Shaping a nanobody against the toxin RelE

Near the end of a helix in the addiction module toxin RelE sits a glutamate, a lone negative charge in a site of otherwise uncharged residues. The nanobody in this series was modelled against that helix and a nearby strand. All structures and binding effects described here were computed, and none was measured.

The RelE target sequence: MTPRTQEKLRYAVAILETVQPIPTKFVKKLTNTDFYELRVSVDNEVRVILFAADNENINLASSVVLLNGFVKKSTKDYDKEITKAINILRRLL

The starting nanobody sequence: QVQLVESGGGVVQPGRSLRLSCAASGFTFSSYNMGWYRQAPGKQRELVASINSDGSYINYADSVKGRFTISRDNSKNTMYLQMNSLKPEDTAVYYCARRSRRENGVISFDLYWGQGTQVTVSS

Modelled complex:
Amino acid sequence: MTPRTQEKLRYAVAILETVQPIPTKFVKKLTNTDFYELRVSVDNEVRVILFAADNENINLASSVVLLNGFVKKSTKDYDKEITKAINILRRLL
Amino acid sequence: QVQLVESGGGVVQPGRSLRLSCAASGFTFSSYNMGWYRQAPGKQRELVASINSDGSYINYADSVKGRFTISRDNSKNTMYLQMNSLKPEDTAVYYCARRSRRENGVISFDLYWGQGTQVTVSS
């Protein structure tokens, strides 16, 4: 991951931590799943899968779990990455 | 017990300055993202400025950008708000808030409010 991408990711995580409501530029709900994605688009389309604990609305949740990150190359990447996210959450239980 | 104690409020004329302080105790101040909120009579409480745990990221409401400066001193467990070029619309109770912390890939929103300090800007 390039230094430029790392800086943009740190910025996006800082937005998650400090800004309410979270701007839709940074966070999108993943339709038909229990997850959100944090979006960072510089040279690559970087995504981090998020889980909003104890409330489906990420802006009302008491905690947000950062799960797996990946570079999106196609929409098919989501099926695999969501499966990974589910497995990560099960280990946290 | 968690305590946030605001000070530095008062009555000032438009165009003047005030500096607010928030003294924190009862928790690990340096681990938390913090913020200043304000609430005018009959209005909802709004975020004015936020600062992350090490001070490396700061955000301001559009209405105060360029006039207010948030800062923190983790060695003194204190957060500050320097308010310059005050306007009547800045009149509100200002609250110090503990907002969130990140630990082991989890962001927790353990929101806690101080009691507030009144700022009144009038001619």

Numbering runs sequentially along each chain, without an antibody scheme. In the starting model, the binder's CDR3 loop lay along the target strand, with Gly105, Ile107 and Phe109 making backbone hydrogen bonds to RelE's Leu66, Val64 and Ser62. CDR2 covered the helix. The target's glutamate, Glu17, took a hydrogen bond from binder Asn33 and a salt bridge from binder Arg102. Each round mutated the best design so far, the incumbent, and was compared with it.

Round 1 tried Y57R/N59G in CDR2, and as a result predicted affinity was lost. Binder Tyr57 had rested on the target's Tyr11, Ala14 and Ile15, and binder Asn59 on target Val19. The variant could not be placed reliably. A charge may suit that nonpolar patch poorly, and glycine leaves no side chain to pack.

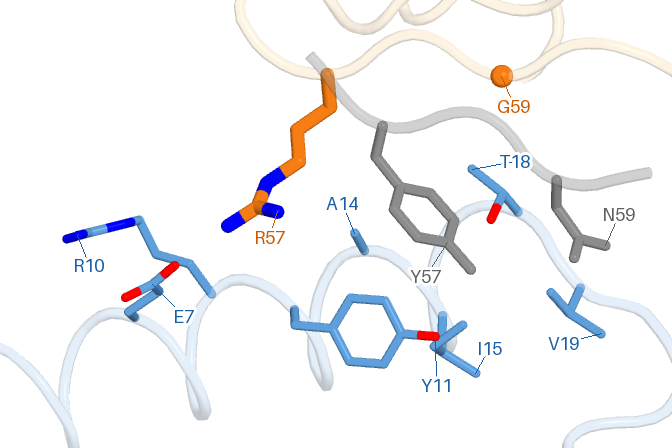
Y57R/N59G beside target Tyr11, Ala14, Ile15 and Val19, with old side chains in gray, new ones in orange and target residues in blue. These views use one predicted model apiece and draw its polar contacts as dashes; only those that persist from model to model count as bonds in the text.

For N33M/F109R in round 2, the prediction was a decline from the incumbent. Methionine could not reproduce the CDR1 asparagine's hydrogen bond to target Glu17, and arginine replaced a ring that had leaned on target Ser62. With no dependable pose, neither mutation could be singled out.

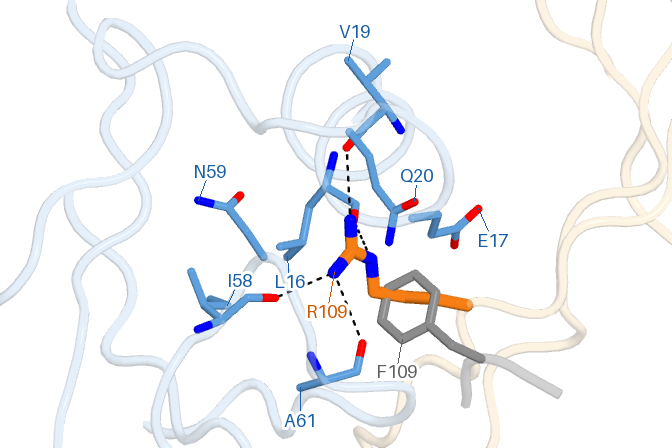
F109R near target Leu16, Glu17, Gln20 and Ala61.

Round 3 looked at S31D/S108V/F109Y, and the computed verdict was strongly favorable. Binder Tyr109 kept the backbone bond to target Ser62, extended its packing to Ser63 and Val64, and added a hydrogen bond to the backbone of Leu16. Tyrosine's hydroxyl plausibly let one residue link strand and helix, though its share of the gain was not isolated.

Binder position 31 still had no lasting contact, and 108 still only grazed target Ser62 and Ser63. Target Glu17 lost its hydrogen bond with binder Asn33 and its packing with Arg102. This triple mutant became the incumbent.

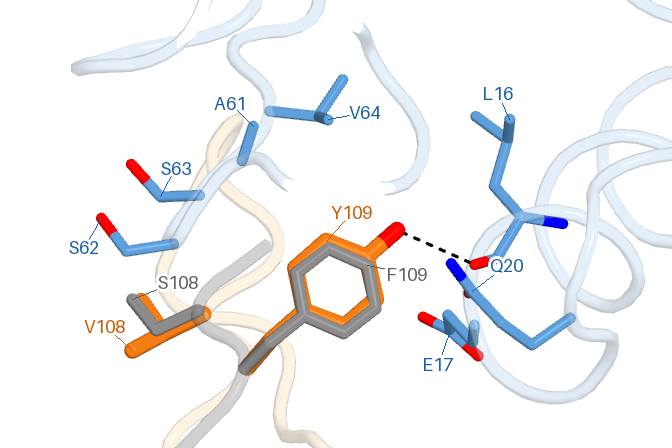
S108V/F109Y with target Leu16, Ser62, Ser63 and Val64.

Under N33P/R102I/Y109L in round 4, predicted affinity moved sharply downward, and the pose was uncertain. Binder Asn33 had touched target Glu17 and Thr18, and binder Arg102 had touched target Val13. Leucine lacks tyrosine's ring and hydroxyl, while proline restricts the backbone, so several causes were possible.

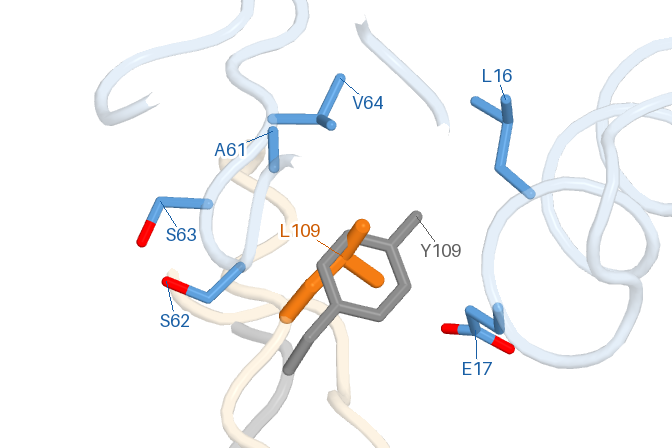
Y109L with target Leu16, Ser62, Ser63 and Val64.

As a result of S50V/Y57H in round 5, much predicted affinity was lost. In CDR2, Val50 still met target Thr18 but lacked serine's hydrogen bond to its backbone. Binder His57 kept target Ala14 and traded Tyr11 for Thr18, while binder Asn59 slipped off target Val19. Either the missing bond or the altered packing could have been responsible.

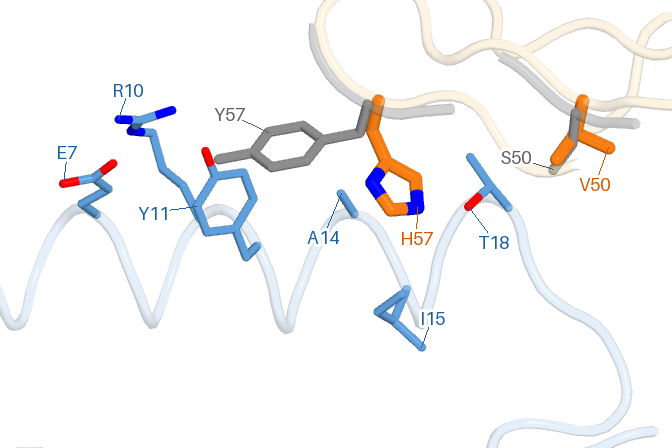
S50V/Y57H against target Tyr11, Ala14 and Thr18.

Round 6, G105W/I107L/Y109L, registered a steep computed decline from the incumbent. All three binder positions had paired with the target strand, and Ile107 had also nestled against target Leu16, Glu17 and Leu66. Reshaping them together may have disturbed that fit, but no trustworthy structure emerged to show how.

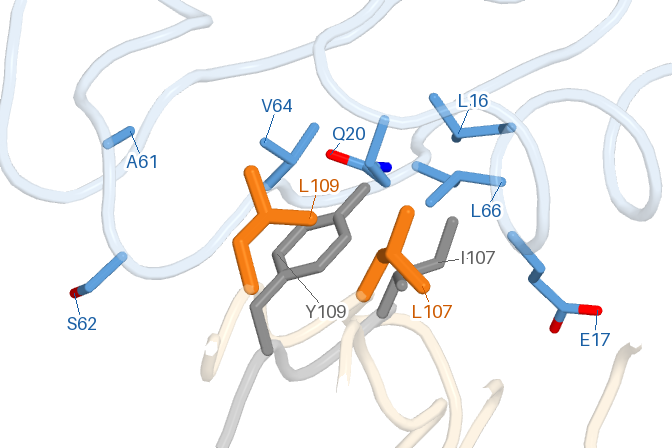
I107L/Y109L among target Leu16, Glu17, Ser62, Val64 and Leu66.

For N59M alone in round 7, the predicted verdict was strongly unfavorable. The binder's methionine lay against target Val19 just as asparagine had, so the contacts did not explain the drop.

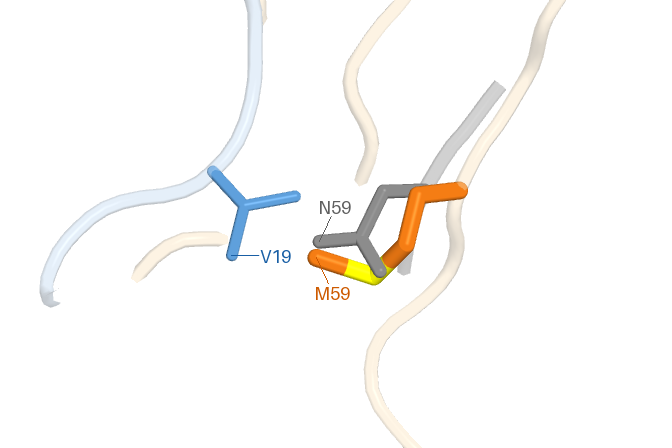
N59M next to target Val19.

Under N59F/I107Y in round 8, modelled affinity fell a long way, with no clear binding arrangement. Rings replaced the binder's smaller side chains at target Val19 and at the patch formed by Leu16, Glu17 and Leu66. Either spot may have lacked room.

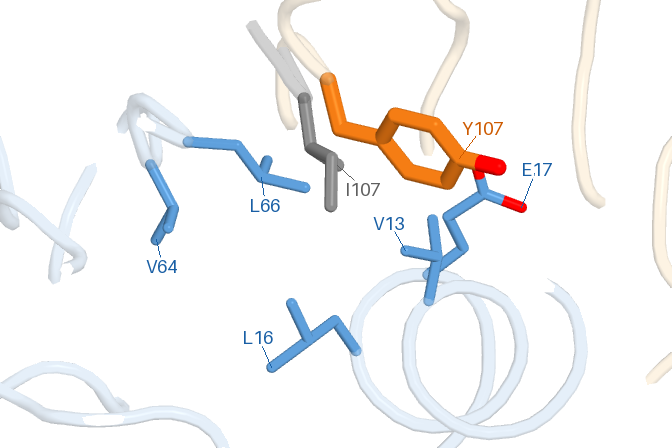
I107Y, laid onto the earlier design's pose, with target Leu16, Glu17, Val64 and Leu66.

Round 9 introduced N33E/Y109F, resulting in a large loss of predicted affinity. The pose was unresolved, but chemistry suggested two costs. Binder Glu33 would bring a like charge toward target Glu17, and phenylalanine has no hydroxyl to offer the backbone of target Leu16.

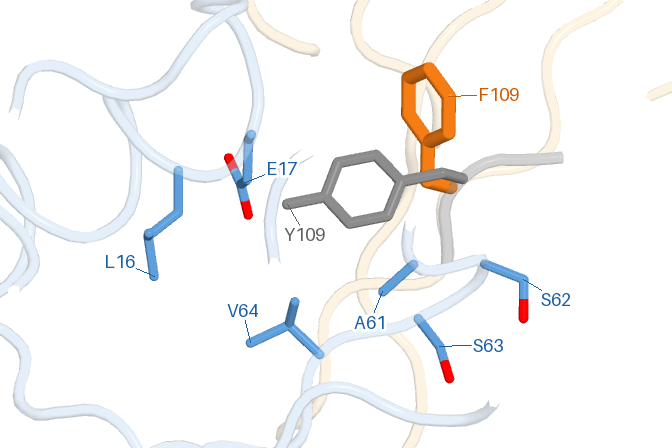
Y109F, laid onto the earlier design's pose, with target Leu16, Ser62 and Val64.

The prediction for R102F in round 10 was a marked decline from the incumbent. In CDR3, arginine had packed only against target Val13, whereas phenylalanine also reached Glu17 and Leu66, and binder Asn33 regained its hydrogen bond to target Glu17. The richer contacts did not account for the result. Perhaps a positive charge near the glutamate was worth more than added packing.

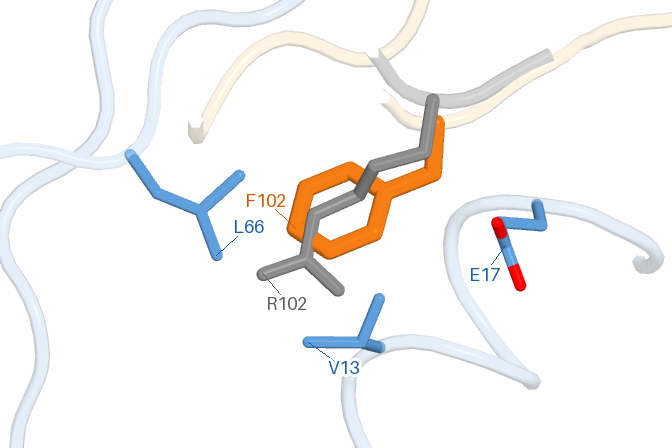
R102F with target Val13, Glu17 and Leu66.

Round 11 looked at Y57F/V108I, and the computed verdict was favorable. Where the incumbent's Tyr57 had covered target Tyr11 and Ala14, Phe57 also reached Ile15 and Thr18. Binder Ile108 merely brushed target Ser62 and Ser63, as valine had, and binder Asn33 stopped packing against target Glu17. A less polar ring may have suited this largely nonpolar helix face, although the mutations were not tested separately. Both were carried forward.

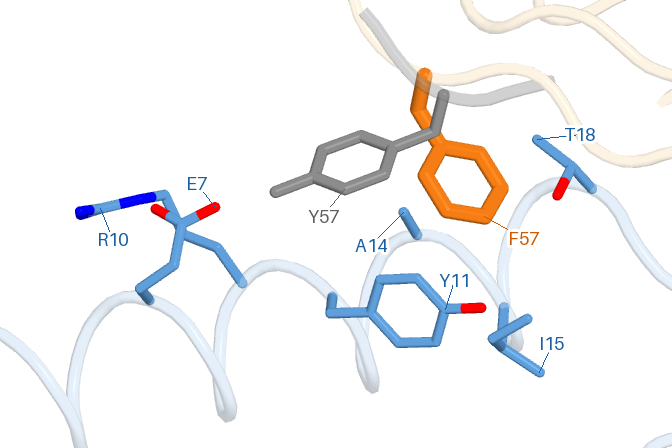
Y57F against target Tyr11, Ala14, Ile15 and Thr18.

Under F57I/Y109F in round 12, expected affinity dropped steeply, and the binder found no convincing placement. It had given up both the flat ring on the target helix and the hydroxyl near target Leu16, and either loss could have mattered.

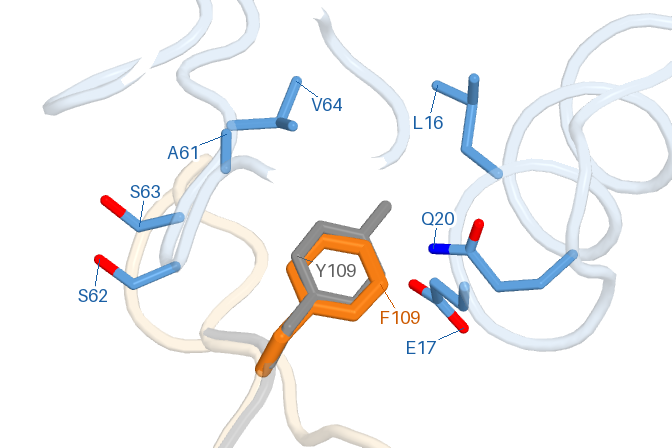
Y109F near target Leu16, Ser62, Ser63 and Val64.

As a result of N33A in round 13, predicted affinity was gained. Binder Asn33 had been touching only target Thr18, and alanine settled against Glu17 instead. Binder Arg99 and Arg102 also picked up packing with target Thr18 and Val13, respectively. Trimming a polar side chain that no longer hydrogen-bonded to the target may have let its neighbours sit closer. This variant became the incumbent.

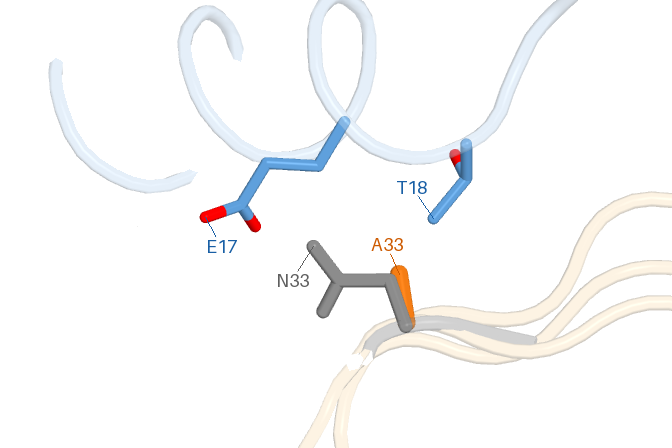
N33A beside target Glu17 and Thr18.

Round 14, N59W/S100H, showed a large predicted decline from the incumbent. Binder Asn59 had met target Val19, and Ser100 in CDR3 had hydrogen-bonded to the backbone of target Glu17. Both replacements were bulkier, so crowding was plausible, though there was no reliable pose to check.

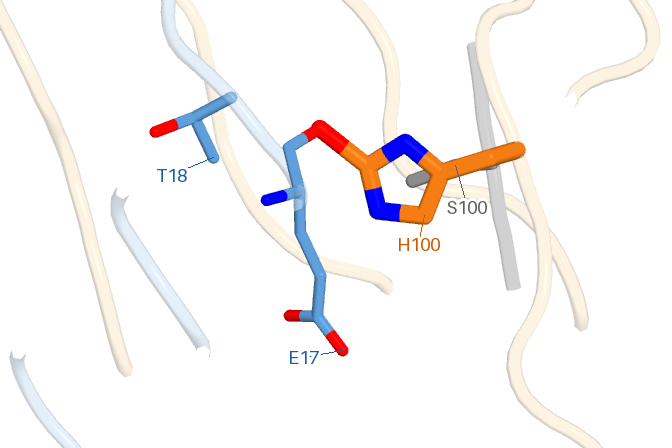
S100H beside target Glu17 and Thr18.

For R99H/V106Y/I107Q in round 15, the modelled verdict was strongly unfavorable, and the geometry was left in doubt. Binder Arg99 had hydrogen-bonded to target Gln20 and the backbones of Glu17 and Thr18, a network histidine probably could not span. The other mutations enlarged the binder residue lying on target Val65 and put a polar amide beside target Leu16 and Leu66.

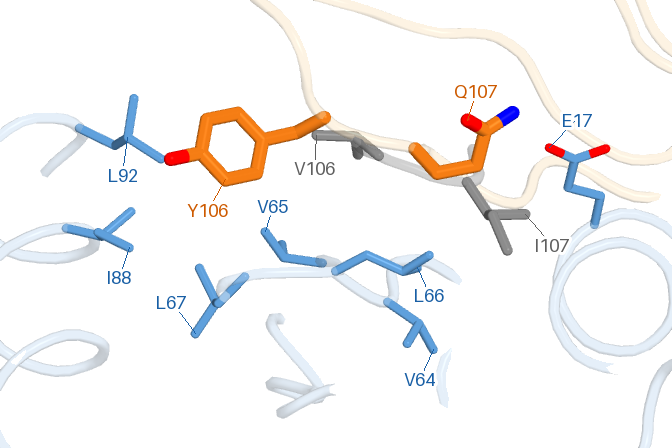
V106Y/I107Q with target Glu17, Val64, Val65 and Leu66.

Under G105L in round 16, predicted affinity hardly moved. The binder's leucine made the same backbone hydrogen bond to target Leu66 as glycine, an interaction that needs no particular side chain. The incumbent kept its glycine.

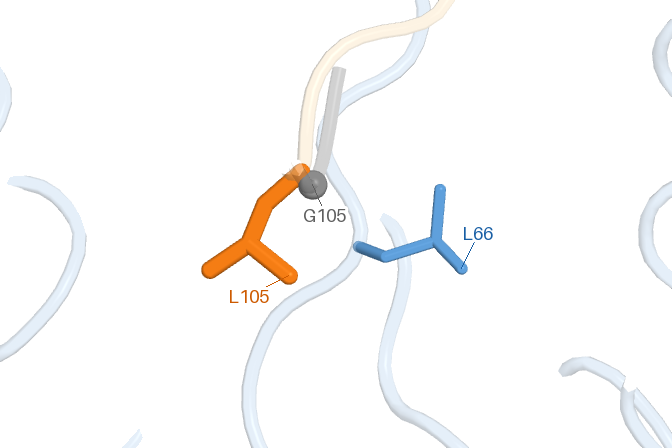
G105L next to target Leu66.

Round 17 tried F57Y/Y109R, and a great deal of computed affinity was lost. Binder Tyr57 held the helix contacts but let go of target Val19. Binder Arg109 stayed paired with target Ser62 and bonded to the backbones of Ile58 and Ala61, giving up the Leu16 bond and the packing on Ser63 and Val64. The new hydrogen bonds apparently did not make up for the combined losses.

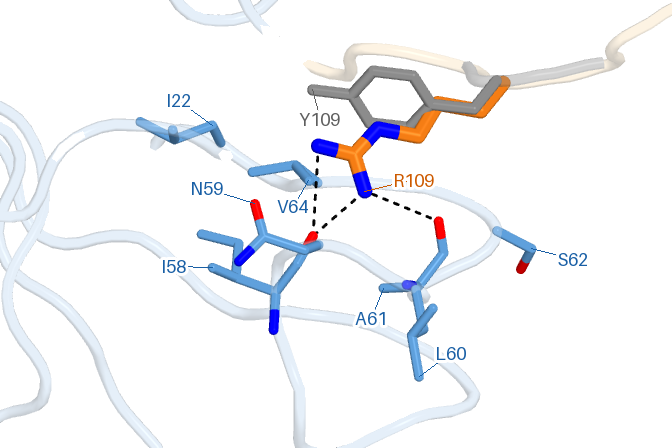
Y109R among target Ile58, Ala61, Ser62 and Val64.

For N52Y/I108V in round 18, the prediction was a sharp decline from the incumbent. In CDR2, Asn52 had only skimmed the helix, whereas tyrosine pressed against target Ala14 and Glu17 and hydrogen-bonded to the latter. Binder position 108 stayed peripheral. Meanwhile, binder Ala33, Arg99 and Arg102 lost their packing on the target, suggesting that the large ring made its contacts at their expense.

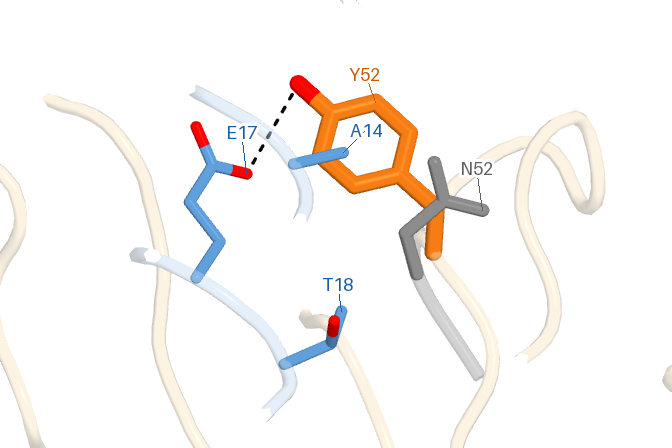
N52Y against target Ala14, Glu17 and Thr18.

The best design overall came from round 13. It carried S31D/N33A/Y57F/S108I/F109Y, ranked far above the start in predicted binding, and had a confidently modelled interface.

The final nanobody sequence: QVQLVESGGGVVQPGRSLRLSCAASGFTFSDYAMGWYRQAPGKQRELVASINSDGSFINYADSVKGRFTISRDNSKNTMYLQMNSLKPEDTAVYYCARRSRRENGVIIYDLYWGQGTQVTVSS

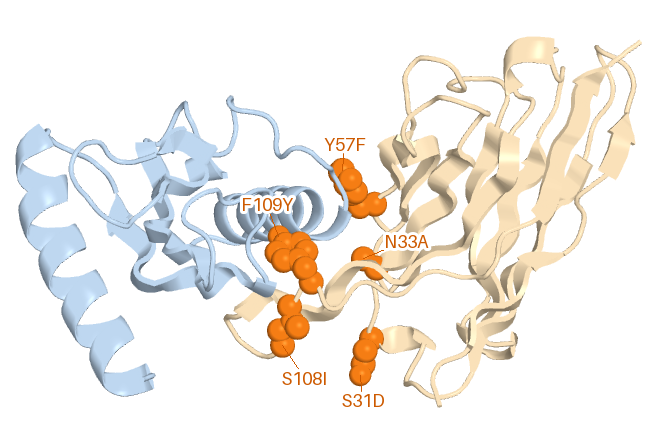
The whole final complex, with RelE in pale blue, the nanobody in pale orange and side chains that differ from the start as orange spheres.

Along RelE's strand, the predictions favored a CDR3 paired through the backbone at binder positions 105, 107 and 109. Position 105 accepted glycine or leucine. The best design used a branched, nonpolar isoleucine at 107 and a tyrosine at 109 that both packed on the strand and bonded to target Leu16. Every variant that replaced either residue ranked far lower, though always with other mutations present.

Along the helix, the predictions favored a nonpolar ring at binder position 57 and a small alanine at 33. They also favored keeping binder Ser50, Arg99 and Ser100 to hydrogen-bond with the target backbone, Asn59 beside target Val19, and Arg102 beside target Val13. They argued against larger residues at binder position 59, phenylalanine at 102 and, less directly, bulk or negative charge crowded around target Glu17, even when a new side chain added contacts of its own.